The binder covers a stretch of beta sheet and the loops beside it on a DUF3168 domain-containing protein from Hyphomicrobiales. This surface is rich in arginines, set around a patch of aromatic side chains. All structures and outcomes here are computed predictions, and none has been tested experimentally.

Target sequence, possibly a single domain of the protein: MSAAHDLQAAIVAALKADTELVALLGDADRVLDRVPPGRDFPFIAIGRTSIRDWSTDDRTGGEHLVTLRCWSRATSRAEVLAVAERMTAALEGLTGVRGDTRIVSLEPVSSDHGYEPADRAWRATLRFRSLTEPA

Starting minibinder, 73 residues: SEEEELEEISDEEYERLEEEFYNNAVLFFDYIEKGYILNEKGEFVYDPEVAKEPEKVSLEDLLKTFIRAKRAQ

The predicted pose of the binder on its target:
Amino acid sequence: MSAAHDLQAAIVAALKADTELVALLGDADRVLDRVPPGRDFPFIAIGRTSIRDWSTDDRTGGEHLVTLRCWSRATSRAEVLAVAERMTAALEGLTGVRGDTRIVSLEPVSSDHGYEPADRAWRATLRFRSLTEPA
Amino acid sequence: SEEEELEEISDEEYERLEEEFYNNAVLFFDYIEKGYILNEKGEFVYDPEVAKEPEKVSLEDLLKTFIRAKRAQ
């Protein structure tokens, strides 16, 4: 499996394992790599990361910019920000081996949020930088 | 391969198309919940298998289809 796939799997697992995040979402199945059932809010969507592998002749490694998103239909931004803050807490500093990949680091880079009128929902977008190497 | 096809796109263009996709994501999910799936022309068309189990539609596959449709225009 690719490093990006292994990294995504590790991120999904870490989010689903965080009991405070799951309490905010209502269900671990609100961390989604598939279309959300029944438009259940709040939810987190994780797709393929936009990545750039950092490889040299001497060693192989990857640098990934990981983008995560969450949505809330609460009347204010408070819920989407609480979810985003907990996502950051659950992921910051994540390391370990997943499949054929060692996650060396995962660190927050930026976050933003706003109301999306077309979706009638608050959305937060989080970006992390991750370094990986072959396990 | 699908990974090589997507790697022929610049990182900036990929990120722009990904953001365009996610700016409309809840609307797209609403279509899929009703059984409509995006085709390679960028049109939502009815598919009885999607209508039966819309939650089986992968976000990664949906995004890839969206990007391919946008690049074909």

The binder's second helix lies across target Arg69, Trp71, Asp119 and Arg123, while a later loop and the start of its fourth helix meet the target loop around Val35. Each variant is compared with the parent sequence, the best design up to that point. Replacements always refer to the binder.

## Variant 1

In p.Tyr22Phe/p.Phe29Leu, two aromatic residues of the second helix change. Binder Tyr22 rests against target Arg69 and Trp71, with a backbone hydrogen bond to Arg123, while binder Phe29 covers target Val35, Pro36 and Phe43.

The predicted effect is strongly negative. Binder Phe22 keeps the tyrosine's contacts, and Leu29 trades target Pro36 for Arg39. Leucine may fill this patch less well in the starting background, though neither replacement is isolated.

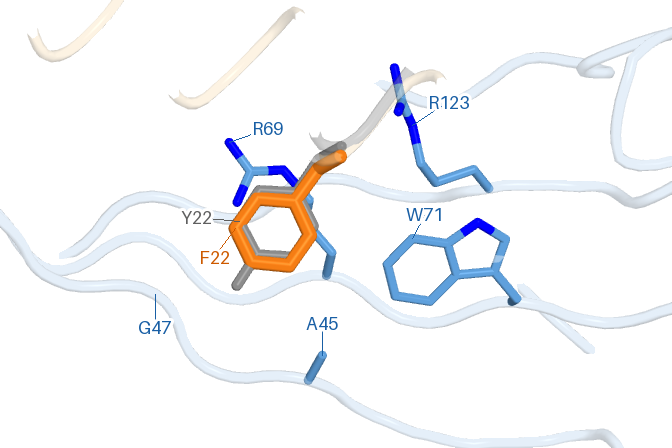
The p.Tyr22Phe site near target Arg69, Trp71 and Arg123, with the old side chain gray, the new one orange and target residues blue. These views use one predicted model apiece and draw its polar contacts as dashes; the text follows the consensus of the predictions, so the two can differ.

## Variant 2

The pair p.Asp30Glu/p.Leu59Tyr alters an aspartate salt-bridged to target Arg39 and a fourth-helix leucine nestled among target Asp33, Arg34, Val35 and Ala45.

A large negative effect is predicted, and the binder has no reliable placement. Tyrosine may be too bulky for the leucine's niche.

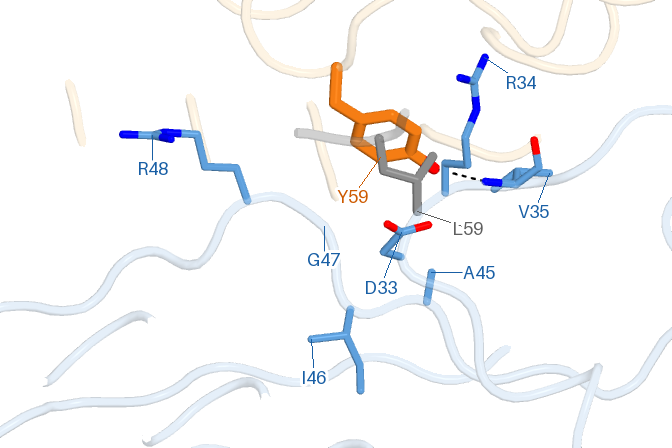
The p.Leu59Tyr site with target Asp33, Arg34, Val35 and Ala45.

## Variant 3

With p.Tyr22Phe/p.Glu55Asp, the ring against target Arg69 and Trp71 loses its hydroxyl, and a loop glutamate that grazes target Arg34 and Val35 is shortened.

The predicted effect is neutral, and the parent sequence stays. Both new residues keep their predecessors' contacts, suggesting that the hydroxyl contributes little.

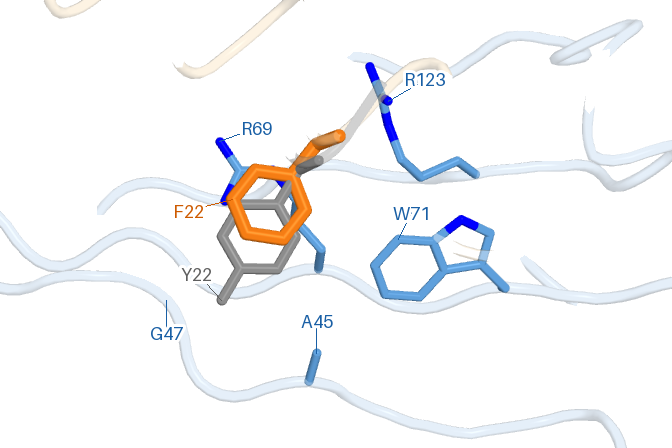
The p.Tyr22Phe site beside target Arg69, Trp71 and Arg123.

## Variant 4

Here p.Leu6Asn/p.Tyr22Arg replaces a first-helix leucine with no lasting target contact and the tyrosine lying on target Arg69 and Trp71.

The effect is predicted to be strongly negative, leaving the binding position uncertain. The arginine is the likelier cause, since it removes a ring and brings positive charge toward target Arg69 and Arg123.

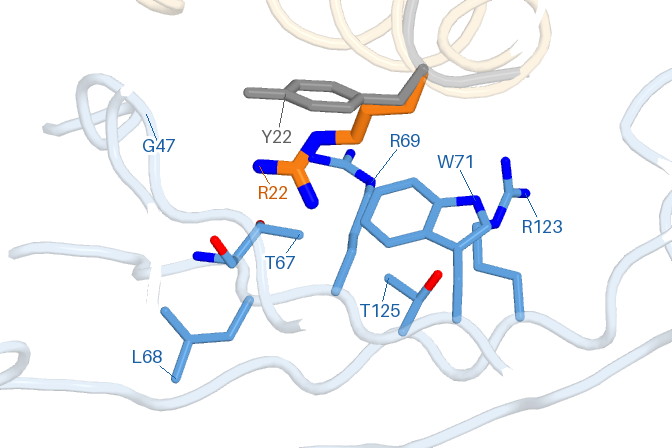
The p.Tyr22Arg replacement laid onto the parent's pose, near target Arg69, Trp71 and Arg123.

## Variant 5

In p.Glu18Ala/p.Tyr22Phe, the same tyrosine changes along with binder Glu18, which hydrogen-bonds to target Ser50 and forms a salt bridge with target Arg69.

The predicted effect is large and negative. Binder Phe22 retains the ring's contacts, but Ala18 only brushes target Arg69. Variant 3 tolerates both the phenylalanine and loss of the Ser50 bond, so the missing salt bridge is probably responsible.

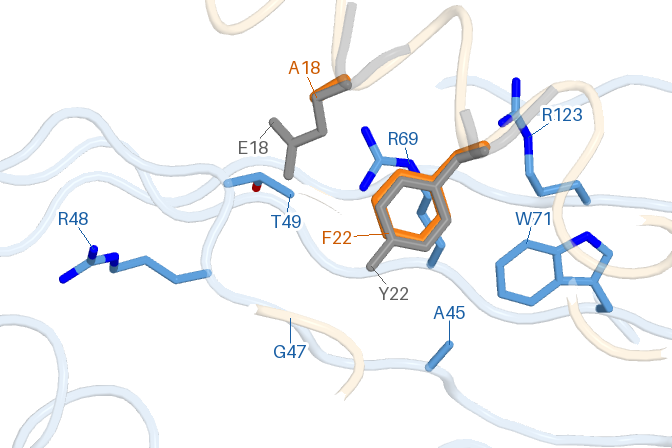
The p.Glu18Ala/p.Tyr22Phe sites with target Arg48, Arg69, Trp71 and Arg123.

## Variant 6

The replacements p.Leu27Val/p.Glu55Asp shorten a second-helix leucine, whose backbone hydrogen-bonds to target Asp119, and the loop glutamate near target Arg34 and Val35.

The predicted effect is positive, and both enter the parent sequence. Binder Val27 keeps the backbone bond and adds packing against target Ala118, while binder Asp55 remains peripheral. A compact side chain fitting against this target helix is the likely benefit.

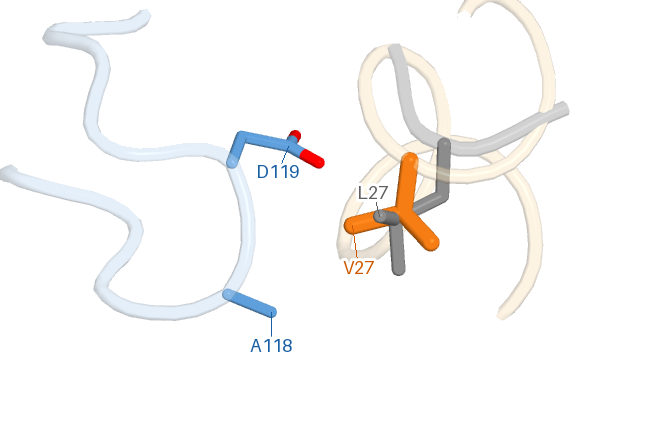
The p.Leu27Val site facing target Ala118 and Asp119.

## Variant 7

Three positions change in p.Val26Phe/p.Pro54Ile/p.Leu59Asn. The valine sits against target Phe41, Trp71 and Asp119, the loop proline skims target Val35, and the leucine fills the niche beside target Val35 and Ala45.

Their predicted effect is strongly negative, with no dependable bound arrangement. A rigid ring at binder position 26 may crowd the target's aromatics, and asparagine is probably too polar to stand in for leucine.

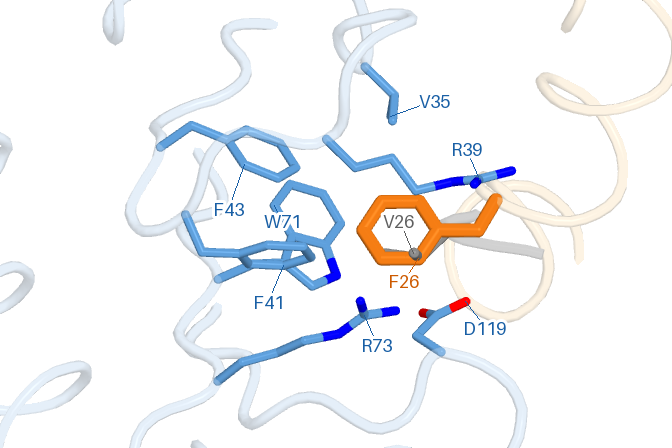
The p.Val26Phe site among target Phe41, Phe43, Trp71 and Asp119.

## Variant 8

In p.Val27Thr/p.Val57Leu/p.Leu59Thr, the first valine touches target Ala118. Binder Val57 and Leu59 lie against the target loop, making backbone-to-backbone hydrogen bonds with its Val35 and Asp33, respectively.

The prediction is a large negative effect. All three positions keep only glancing contacts, and their backbone bonds disappear. Nonpolar side chains of suitable shape may be what holds these backbones together.

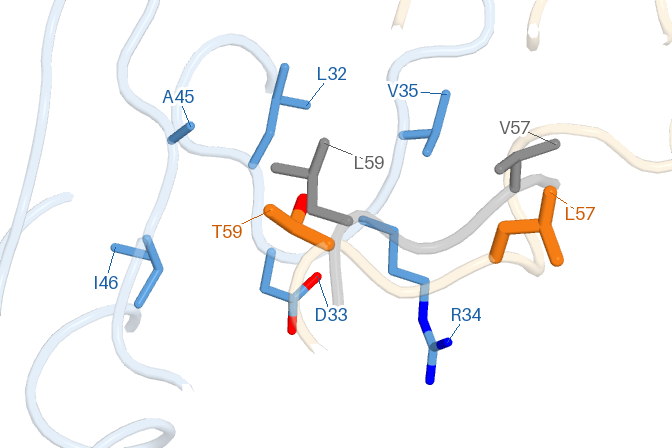
The p.Val57Leu/p.Leu59Thr sites along target Asp33, Arg34 and Val35.

## Variant 9

The pair p.Asn23Lys/p.Ile32Val changes two second-helix residues: an asparagine hydrogen-bonded to target Arg123 and an isoleucine touching target Val35.

A positive effect is predicted, so both are carried forward. Binder Lys23 lies against target Glu116, and binder Val32 still reaches target Val35. The lysine may offset negative charge where binder Glu19 now approaches target Glu116, although its contribution cannot be separated from the valine's.

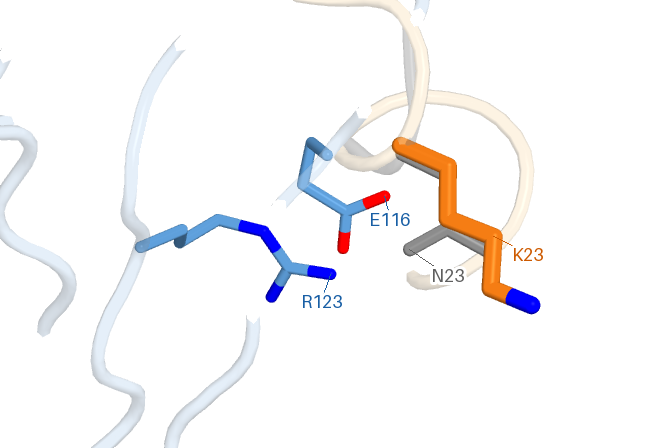
The p.Asn23Lys site with target Glu116 and Arg123.

## Variant 10

The set p.Tyr22Phe/p.Phe29Leu/p.Asp30Glu runs along the second helix. The tyrosine contacts target Arg69 and Trp71, the phenylalanine covers target Val35, Pro36, Arg39 and Phe43, and the aspartate pairs with target Arg39.

The predicted effect is positive, making this the parent sequence. Binder Phe22 keeps its packing and regains a backbone bond to target Arg123 that was lost in variant 9. Binder Leu29 and Val32 move onto target Pro37, and binder Glu30 forms salt bridges with target Arg73 and Arg120.

Two of these replacements fare badly together in variant 1. The glutamate's longer reach may support a shifted arrangement that suits leucine, though the replacements inherited since then could also matter.

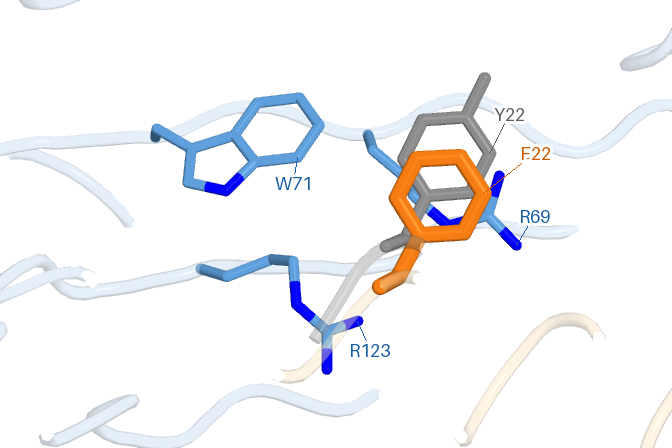
The p.Tyr22Phe site against target Arg69, Trp71 and Arg123.

## Variant 11

In p.Lys23Arg/p.Pro54Ala, the lysine against target Glu116 changes together with a loop proline lightly touching target Pro37.

Here the predicted effect is negative. Binder Arg23 still meets target Glu116, and binder Ala54 grazes target Val35. Elsewhere, binder Phe22 loses its bond to target Arg123, and binder Glu30 its bridge to target Arg120. Either replacement might nudge the helix out of position.

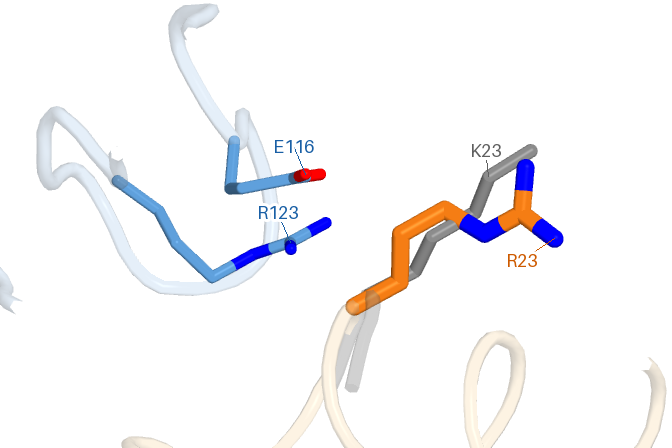
The p.Lys23Arg site near target Glu116 and Arg123.

## Variant 12

The replacements p.Asp11His/p.Val26Met/p.Glu33Lys span the second helix. The aspartate pairs with target Arg52, the valine sits against target Phe41, Trp71 and Asp119, and the glutamate contacts target Pro37 and the Gly38 backbone.

The predicted effect is about neutral, and none is kept. Binder His11 hydrogen-bonds to target Arg52 and touches Trp54, binder Met26 additionally reaches target Phe43, and binder Lys33 stays on target Pro37. Added packing may balance lost polar contacts, with flexible methionine adapting to the aromatic patch.

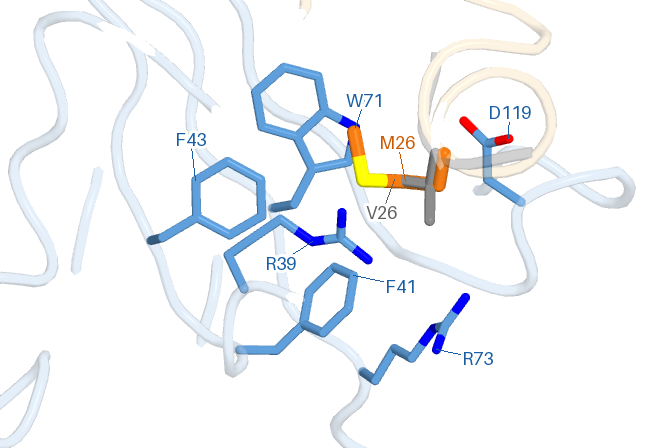
The p.Val26Met site among target Phe41, Phe43, Trp71 and Asp119.

## Variant 13

With p.Phe22Met/p.Ala25Arg, the ring on target Arg69 and Trp71 is replaced, as is an alanine whose backbone bonds to target Asp119.

A strongly negative effect is predicted, and the binder cannot be placed with confidence. Methionine lacks the ring's flat face, and arginine may not fit where the helix approaches the target so closely.

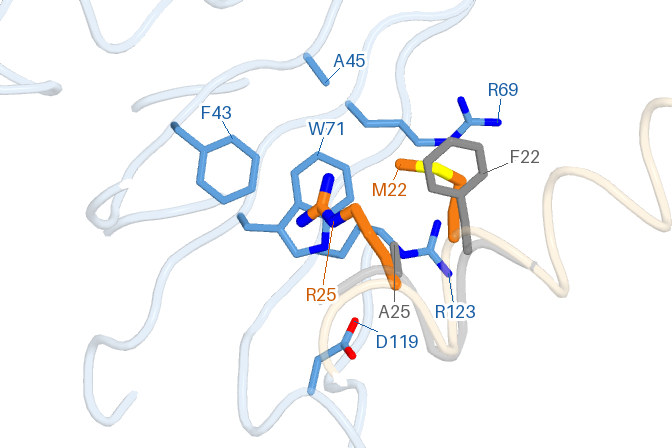
The p.Phe22Met/p.Ala25Arg replacements laid onto the parent's pose, near target Arg69, Trp71 and Asp119.

## Variant 14

In p.Val26Tyr/p.Val27Tyr/p.Glu60His, both valines make backbone bonds to target Asp119, and the first also contacts target Phe41 and Trp71. The fourth-helix glutamate meets target Arg34 and the Val35 backbone.

The predicted effect is negative by a wide margin, with no well-defined complex. Adjacent tyrosines plausibly hold the helix too far from the target for those backbone bonds.

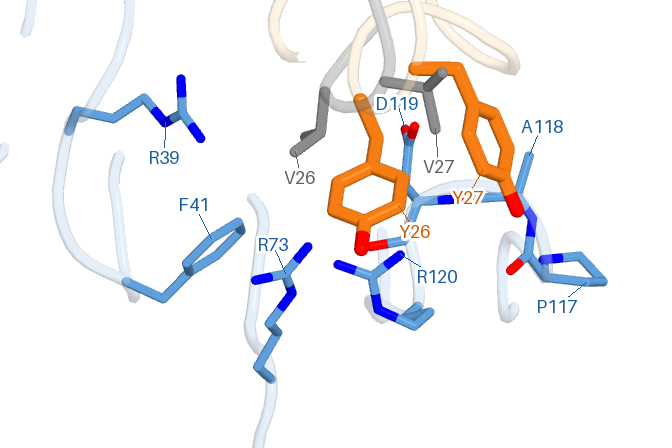
The p.Val26Tyr/p.Val27Tyr replacements laid onto the parent's pose, near target Phe41, Ala118 and Asp119.

## Variant 15

The set p.Asp11Asn/p.Glu15Gly/p.Lys56Ala removes three charges. The aspartate bridges to target Arg52, the glutamate skims target Leu65 and Arg127, and the loop lysine's backbone bonds to target Arg34.

Together they have a large negative predicted effect, and no reliable placement emerges. Variant 12 tolerates losing the same salt bridge, so helix destabilization by glycine is a possible cause, but the contacts do not settle it.

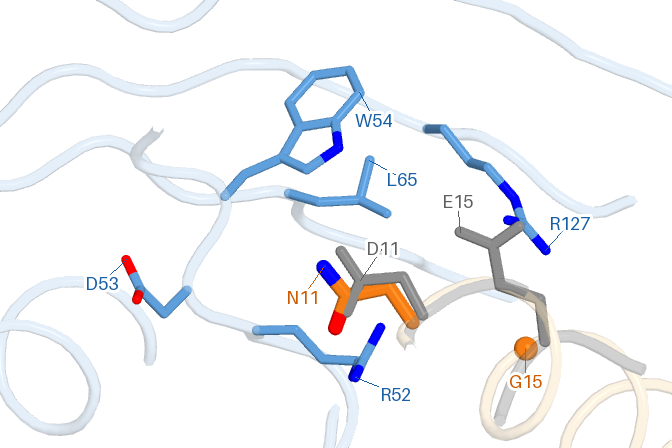
The p.Asp11Asn/p.Glu15Gly replacements laid onto the parent's pose, near target Arg52, Leu65 and Arg127.

## Variant 16

In p.Lys23Ile/p.Val27Lys/p.Asp55Phe, the original lysine lies against target Glu116, while the valine and aspartate make backbone bonds to target Asp119 and Arg34, respectively.

The predicted effect is strongly negative. Binder Ile23 makes only faint contacts, Lys27 keeps its backbone bond, and Phe55 moves to target Val35 and Pro37. Binder Leu29 and Val32 leave that proline, perhaps displaced by the new ring. Losing the positive charge beside target Glu116 may add to the cost.

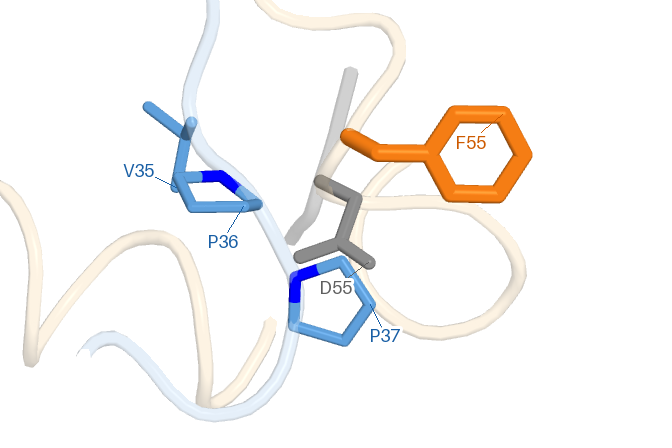
The p.Asp55Phe site by target Val35, Pro36 and Pro37.

## Variant 17

The pair p.Ala25Lys/p.Leu29Gln changes the alanine backbone-bonded to target Asp119 and the leucine resting on target Pro37.

A large negative effect is predicted, with the binder's position unresolved. As in variant 13, a long, positive side chain may be unwelcome at binder position 25, and glutamine would offer the proline a less hydrophobic partner.

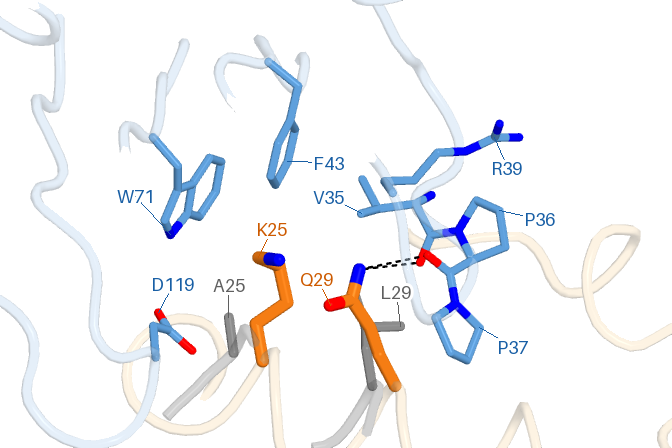
The p.Ala25Lys/p.Leu29Gln sites with target Pro37, Phe43, Trp71 and Asp119.

## Variant 18

In p.Glu15Ala/p.Glu30Arg/p.Leu59Ile, the first glutamate brushes target Leu65 and Arg127, and the second bridges to target Arg73 and Arg120. The leucine meets target Val35 through both side chain and backbone.

The predicted effect is negative. Binder Ala15 has no persistent contact, Ile59 shifts to target Asp33 and Arg34, and binder Arg30 sits close to target Arg73. Exchanging salt bridges for repulsion is the likeliest explanation.

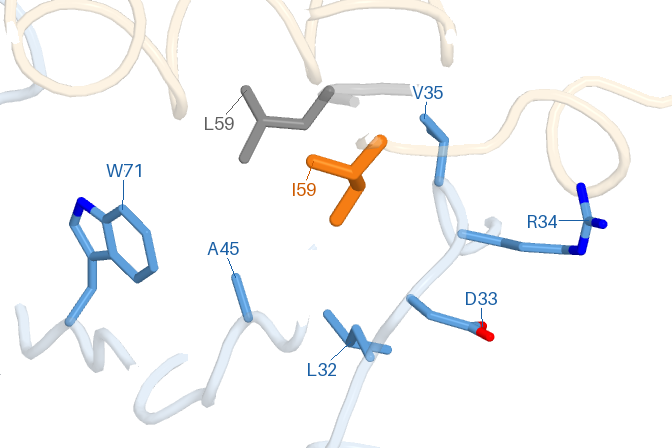
The p.Leu59Ile site beside target Asp33, Arg34 and Val35.

## What the predictions favor

Variant 10 is the best design overall, with a large positive predicted effect relative to the start. It carries p.Tyr22Phe/p.Asn23Lys/p.Leu27Val/p.Phe29Leu/p.Asp30Glu/p.Ile32Val/p.Glu55Asp.

Final sequence: SEEEELEEISDEEYERLEEEFFKNAVVFLEYVEKGYILNEKGEFVYDPEVAKEPDKVSLEDLLKTFIRAKRAQ

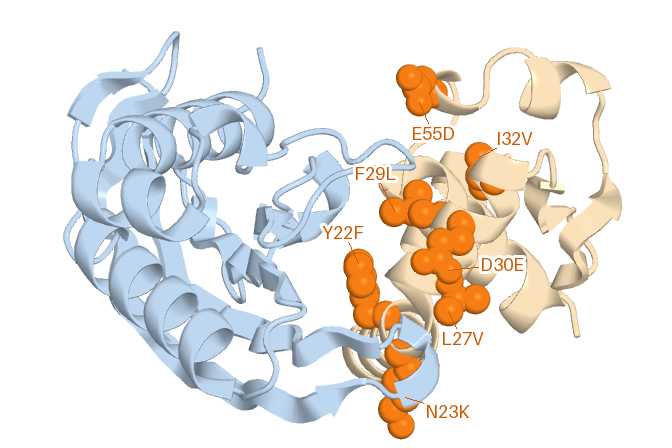
The final complex, with the target pale blue, the binder pale orange and side chains that differ from the start as orange spheres.

Every variant combines replacements, so individual preferences are inferred. Along the binder's second helix, the predictions favor an aromatic ring at 22 against target Arg69 and Trp71, alanine at 25, valine or flexible methionine at 26, and compact valine at 27. Nonpolar residues at 29 and 32 cover target Pro37, while leucine at 59 and the neighboring backbone hold target Arg34 and Val35.

Around this core they favor complementary charge: binder Glu18 and Glu19 facing target Arg69 and Arg123, binder Lys23 beside target Glu116, and binder Glu30 reaching target Arg73 and Arg120. Leucine at 29 appears in an improved design only alongside that glutamate. The binder features to avoid are positive charge at 22, 25 or 30, large rings at 26 and 27, loss of the acid at 18, and polar or bulky residues at 59.